User: The target is an archaeal restriction endonuclease type IV Mrr domain-containing protein.

Target sequence: MSFVEKTLTDLAKHVFSEKYEFIKGPHKFKGNSGKSWTFDAIVKTKLNTFGLFIRDWKREISITQLRQLHKACIDTNIQGGIMVCNITTDFSREYSTQFGIQLLSRGHLISTLKRRQFQNDF

Starting nanobody, numbered sequentially: EVQLVESGGGVVQPGGSLRLSCAASGFTVSDNPMYWYRQAAGIERELIASISSSGNTYYADSVKGRFTISRDNSENTMYLQMNSLRAEDTGLYYCVKLFIEPGEVPLLYLVWGQGTLVTVSS

The predicted pose of the binder on its target:
């Protein structure tokens, strides 16, 4: 199985669909503020709902995008936010911790799938 | 069961001070990232202060130098000391905890208290 050619959306679907409900977007939600927010996917566990922004960009994820995801979750009462992107930095990780936003890189998604595949072979 | 109970809100004149408390149960305050959010009427909730499990703090520019976040392990309580209060500090103040749902990919979400009202008026 080659993970290198898959989109971030496809990788995220494979990672989350094993244990959780993955609902591919776009999903438009009207926030309490009256503003409309669009999530690229939703992940549901038994108890919680998570909103995904998926930014399949060649550049580092920006603080503005992390702040937008955080605001979207607050305004729509979604319990947590997950930013899926290709490139993170120590700065973006540190900032996402400040807002309680999870960052998942392409590399992290691929590593997760490879570990799962290795465990299944043994 | 996790509970967050805010107290210490009230009516105060501009330039006055208040100390908010967040009594926690079901987890140890000093072991977890904790947050203070506020919401003014007609405005979305904003992060105003946080303290990490290692004790690192963050403050929004609007409160920096006037507000101090702290915690007391013996009482399992987080505090927000608010000095030099202004009319624009009026709002509902929430105690917030970051939760980590364990798993192959840990999931991060926020749990909110009910809020305590602060009114700054002459």

Expert: All structures and binding outcomes here are computed predictions, not measurements.

User: In the first trial, is L107I+L108R a better binder than the starting design, our initial reference?

Expert: No, it is predicted to be poorer. Binder I107 still meets target F16, Y20 and F50, and R108 gains a hydrogen bond to target T97. However, framework R45 loses its hydrogen bonds to target I74 and N77, which may outweigh that gain.

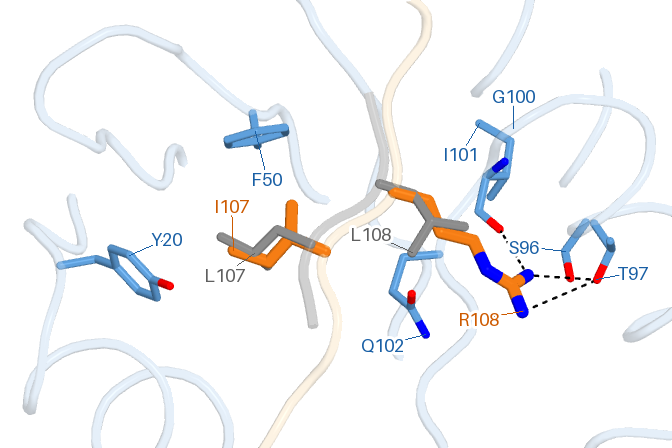
L107I+L108R near target Y20, F50, T97 and Q102, with old side chains gray, new ones orange and target residues blue. Here and below, any dashes link polar atoms that lie close in one sampled model; a bond that most other predictions lack is treated as absent in the text.

User: Does Y35D+Y58R+L108T+L110Y retain, exceed or fall short of the reference's binding?

Expert: It falls short in the prediction. Binder Y110 adds contacts around target H70, and T108 settles against target G100. But replacing Y35 and Y58 removes their contacts with target T97 and Q98, suggesting that this patch prefers aromatic rings to charges.

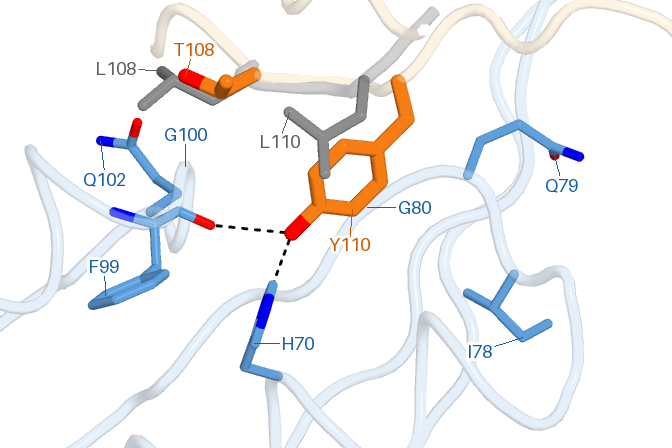
L108T+L110Y near target H70, Q79 and G100.

User: Does binding get worse or better with N56R+L98Q?

Expert: Better, by the prediction, so this becomes the reference. Binder R56 only grazes target E94, and binder Q98 touches target G100 less than leucine did. The benefit may be indirect, since binder Y35 gains a hydrogen bond to the target's G100 backbone.

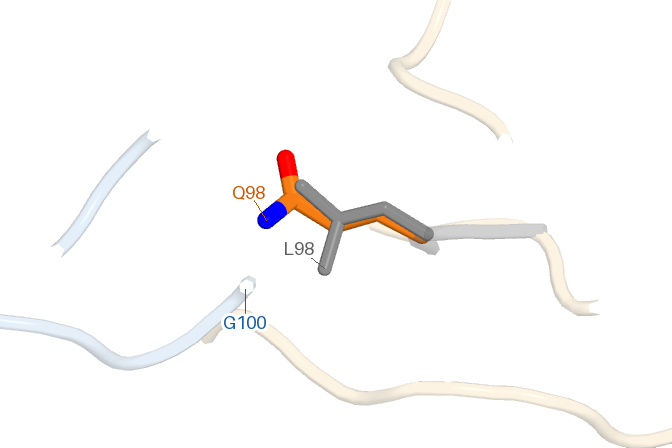
L98Q beside target G100.

User: Is V105Y+L107I a better binder than the reference?

Expert: No, it is predicted to be far poorer. These CDR3 residues reach more of the target, including V15 and I82, but framework Y37 and R45 lose hydrogen bonds to target H70 and I74. Reshaping the loop may unsettle the framework's fit.

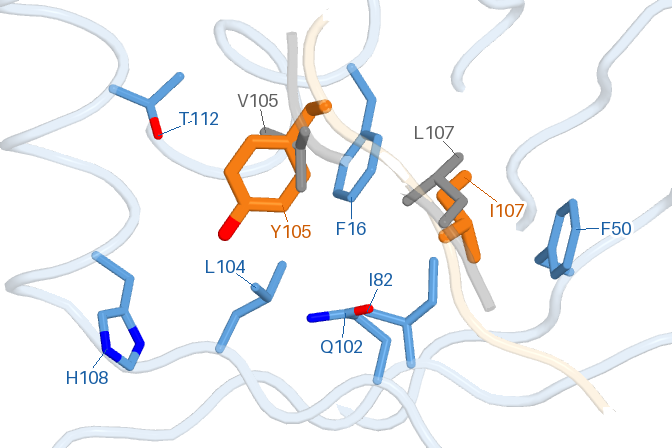
V105Y+L107I near target F16, F50, L104 and T112.

User: Does I100T+E104D match, exceed or trail the reference?

Expert: It about matches it in predicted binding, so the reference stays. Binder position 100 has no lasting contact either way. The shorter D104 stops touching target T112 but keeps the salt bridge to target R116.

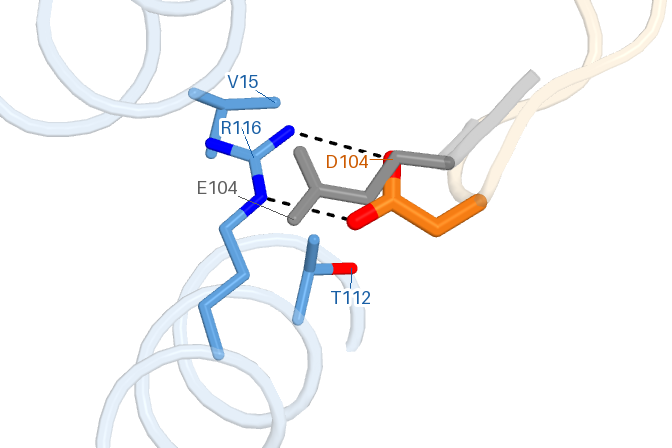
E104D near target V15, T112 and R116.

User: Does L107H+L110Y weaken or strengthen binding?

Expert: It is expected to weaken it greatly. No reliable pose emerges, so the new contacts are unknown. Binder L107 normally rests against target F16 and F50, a greasy site that may suit polar histidine badly.

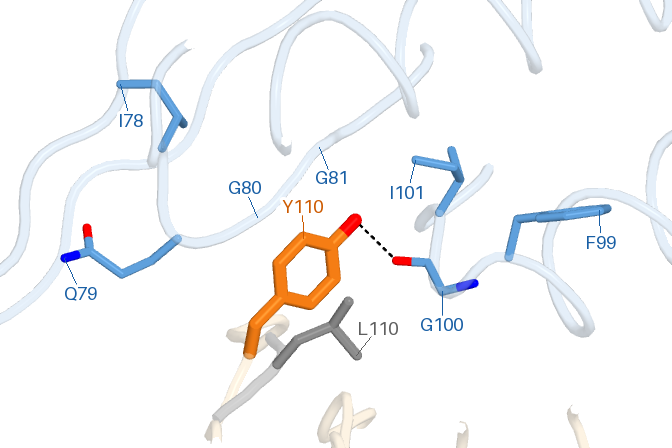
L110Y near target Q79, G80 and F99.

User: Does E101Q+E104Y+P106S+L107F make a better binder?

Expert: No, a much poorer one as modelled. Binder Y104 and F107 touch more target surface, and S106 keeps the backbone bond to target Q102. Yet the salt bridge to target R116 disappears, as do binder E101's hydrogen bonds to target T45 and N48. Extra aromatic packing apparently cannot compensate.

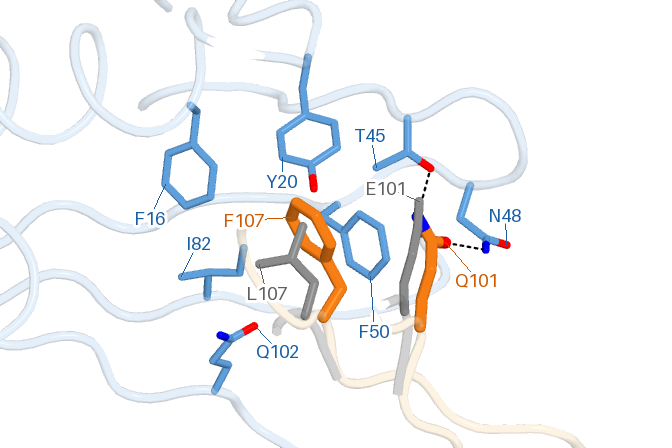
E101Q+L107F near target F16, T45, N48 and F50.

User: Does Y58F+L107D retain, exceed or fall short of the reference's binding?

Expert: It is predicted to fall far short, with no dependable pose. Binder Y58, which lies against target Q98 and F99 in the reference, loses only a hydroxyl. The likelier problem is offering a charge to target F16 and F50 in place of leucine.

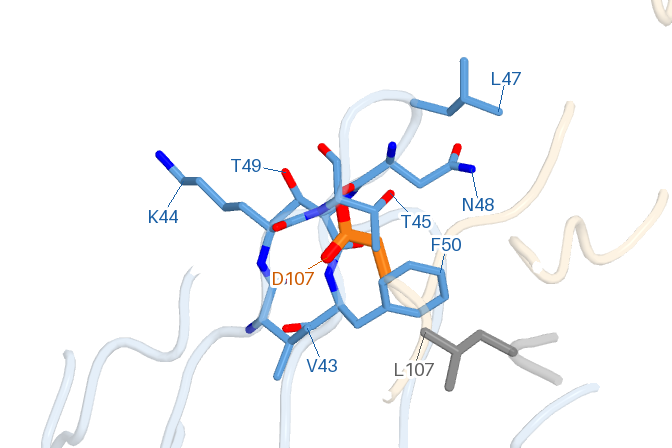
L107D laid onto the reference pose, near target T45, N48 and F50.

User: Is binding worse or better with N32D+F99P?

Expert: Better, as computed, making this the reference. Neither position holds a stable target contact before or after, but binder Q98 now packs against target G100 and hydrogen-bonds to its backbone. Proline may stiffen CDR3 helpfully, though its effect cannot be separated from that of N32D.

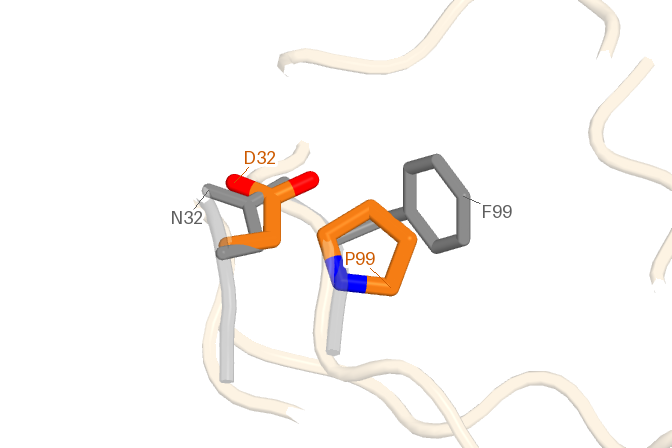
N32D+F99P, with no target residue close enough to draw.

User: Is V29D+S52T+I100T+E104D a better binder than this reference?

Expert: Yes, it is predicted to be better, and all four mutations carry forward. Binder D104 forms salt bridges with both target K19 and R116, and avoids glutamate's closeness to the negative target E18. Binder D29 and T100 make no lasting contact, and T52 only brushes target T97. Since I100T+E104D was neutral earlier, D104 cannot take sole credit.

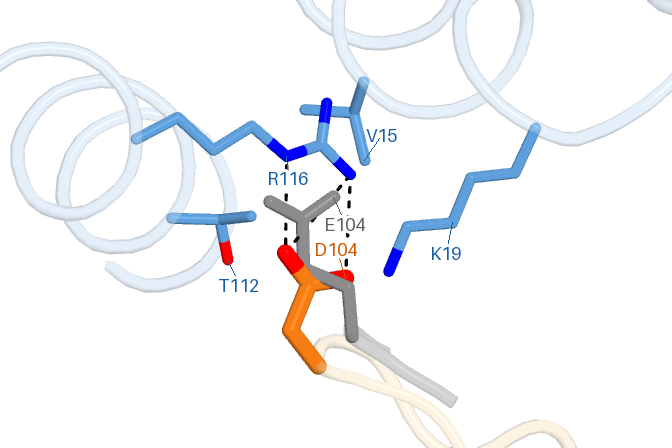
E104D near target K19, T112 and R116.

User: Does S50T+Q98A keep, exceed or trail the new reference's binding?

Expert: Predicted binding is about level, so the reference stands. Binder T50 preserves serine's hydrogen bond to the target's Q98 backbone. Binder A98 lets go of target G100, a loss perhaps offset by a new bond from binder Y58 to target E94.

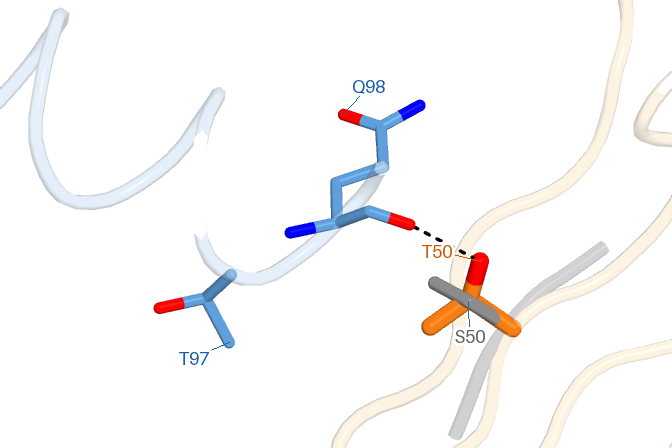
S50T beside target T97 and Q98.

User: Does binding get worse or better with Y35V+Y58I?

Expert: Much worse, in the prediction. Binder I58 still touches target Q98 but no longer target F99. Valine lacks the reach and hydroxyl of binder Y35, and the hydrogen bonds to the target backbone at T97 and G100 vanish.

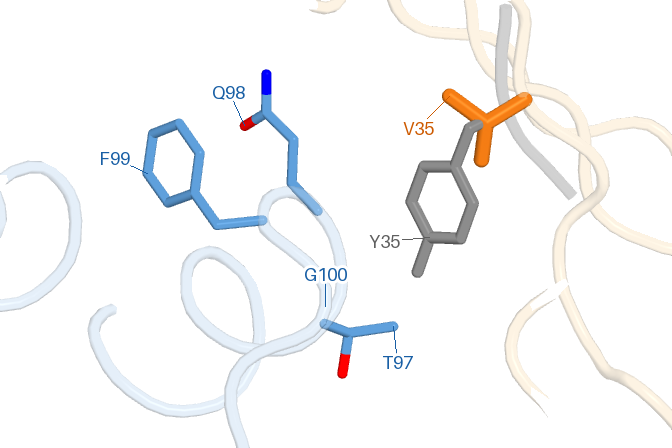
Y35V near target T97, F99 and G100.

User: Is Q98H+Y109F the better binder?

Expert: No, it is modelled as far poorer. Binder H98 loses glutamine's hydrogen bond to target G100, while F109 keeps tyrosine's packing against target N48, F50 and Q79. The S50T+Q98A variant tolerates losing that same bond, so the contacts don't explain so large a drop.

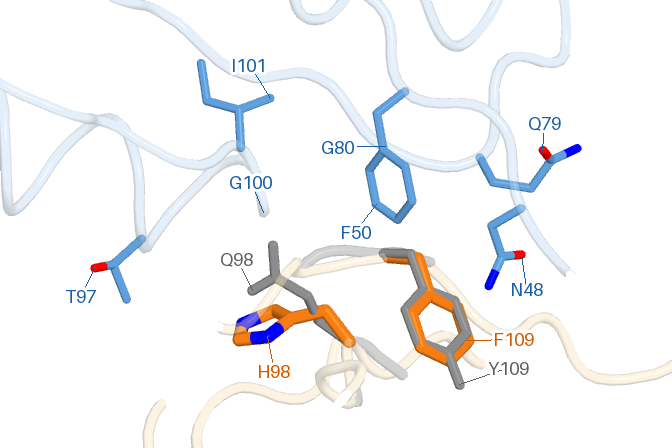
Q98H+Y109F near target N48, F50, Q79 and G100.

User: Does S50H+Y58K+E101W+L108W match, exceed or fall short of the reference?

Expert: Its computed binding falls far short. Both tryptophans find surface to lie against, but W101 gives up the hydrogen bonds to target T45 and N48. Binder H50 and K58 also disengage from target Q98, so bulk seems a poor trade for these specific contacts.

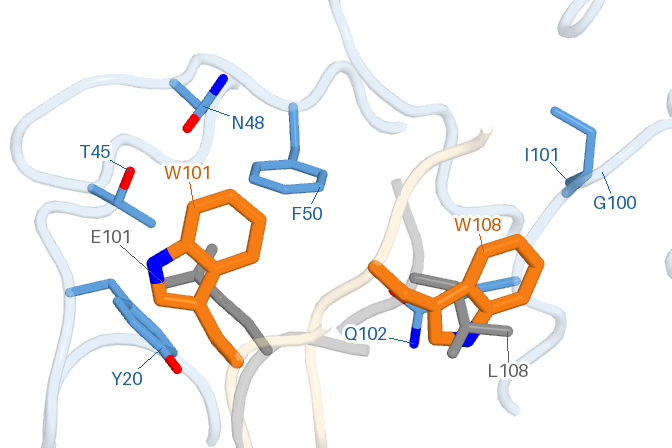
E101W+L108W near target T45, N48, G100 and Q102.

User: Does T52A+L108V weaken or strengthen binding?

Expert: It is expected to weaken it. Binder A52 loses only a glancing contact with target T97, and V108 still holds target Q102. The cost may lie elsewhere, as binder Y35 and S50 lose hydrogen bonds to the target backbone at G100 and Q98.

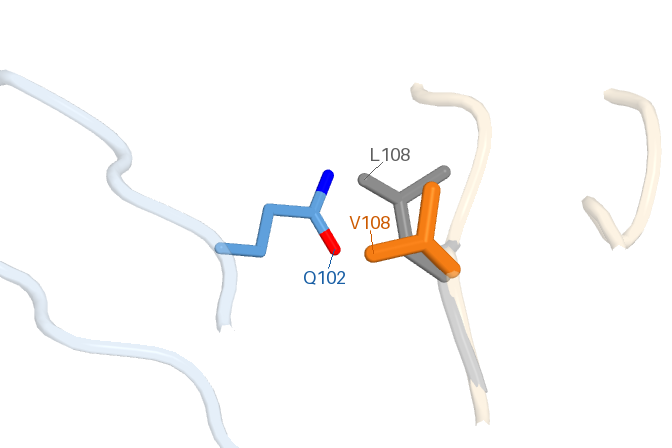
L108V beside target Q102.

User: Is L107I+Y109F a better binder than the reference?

Expert: No, it is predicted to be much poorer. Binder I107 loses target F50, F109 loses target N48 and Q79, and framework Y37 and R45 shed hydrogen bonds. Even conservative changes in branching or a hydroxyl seem able to disturb this interface.

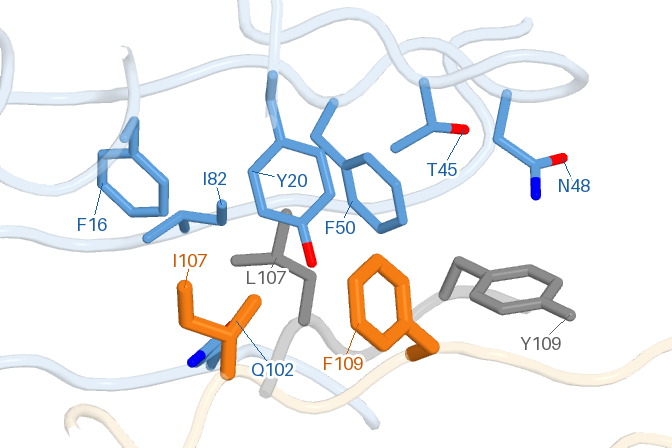
L107I+Y109F near target F16, Y20, N48 and F50.

User: Does D104Q+L110T retain, exceed or trail the reference's binding?

Expert: It trails by a wide predicted margin, and the pose shifts. Neutral Q104 cannot form the salt bridges to target K19 and R116. Binder T110 bonds to target N48 instead of pairing with the target's Q79 backbone. Either loss could contribute.

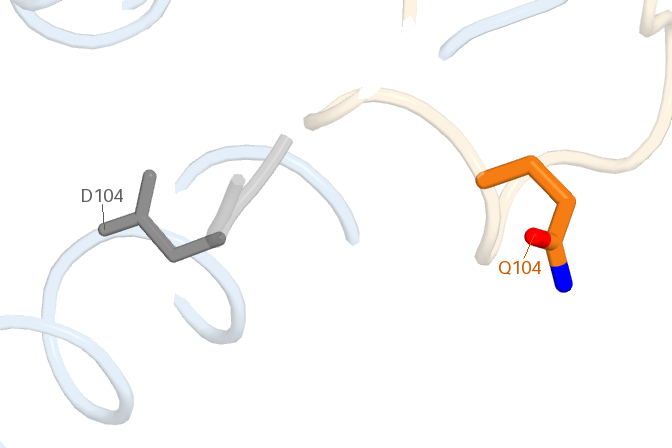
D104Q with the old binder laid onto the new pose and no target residue close enough to draw.

User: Is binding worse or better with E101Q+L107V?

Expert: Far worse, as modelled. Binder Q101 loses the hydrogen bonds to target T45 and N48. The smaller V107 leaves target F16 and F50 and only skims target Y20, probably underfilling that aromatic site.

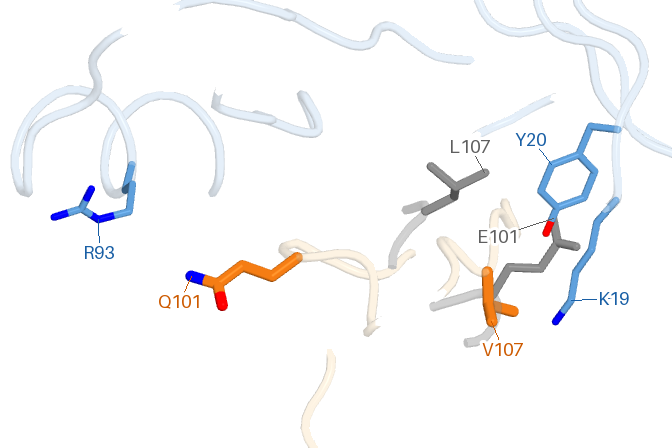
E101Q+L107V with the old binder laid onto the new pose, near target K19, Y20 and R93.

User: Which design is best overall?

Expert: The one carrying V29D+N32D+S52T+N56R+L98Q+F99P+I100T+E104D. It is predicted to bind far better than the start, with a confidently modelled interface.

Final sequence: EVQLVESGGGVVQPGGSLRLSCAASGFTDSDDPMYWYRQAAGIERELIASITSSGRTYYADSVKGRFTISRDNSENTMYLQMNSLRAEDTGLYYCVKQPTEPGDVPLLYLVWGQGTLVTVSS

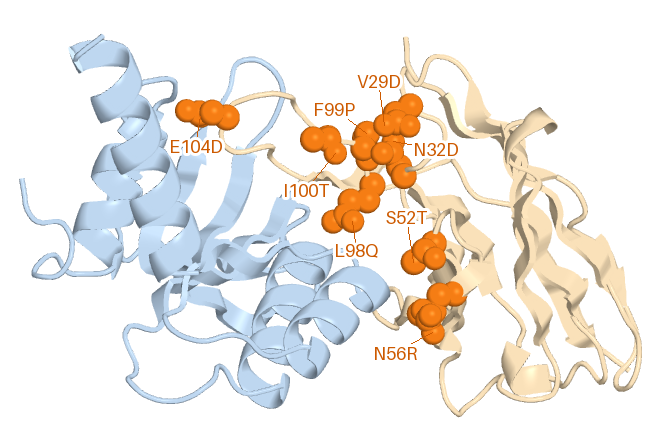
The final complex, with the target pale blue, the binder pale orange and side chains that differ from the start as orange spheres.

User: What does this target want from a binder?

Expert: The predictions favor leucine at binder position 107, against target F16, Y20 and F50, with Y109 alongside. Every variant replacing either fares worse, though always with other mutations present. They also favor an acid at binder 104 facing target K19 and R116, and binder E101 bonding to target T45 and N48. CDR3 backbone bonds at 106, 108 and 110 tie the loop to target Q102 and Q79.

Along target T97 to G100, the favored binder residues are tyrosines at 35 and 58 and a small hydroxyl side chain at 50. Framework Y37, R45 and W112 cover the area around target H70 and I74, where many poorer variants lose contacts.

The predicted gains come from changes mostly at the margins that leave this core intact. The predictions argue against putting charge in the aromatic site, removing the interface tyrosines, or trading hydrogen bonds and salt bridges for bulk.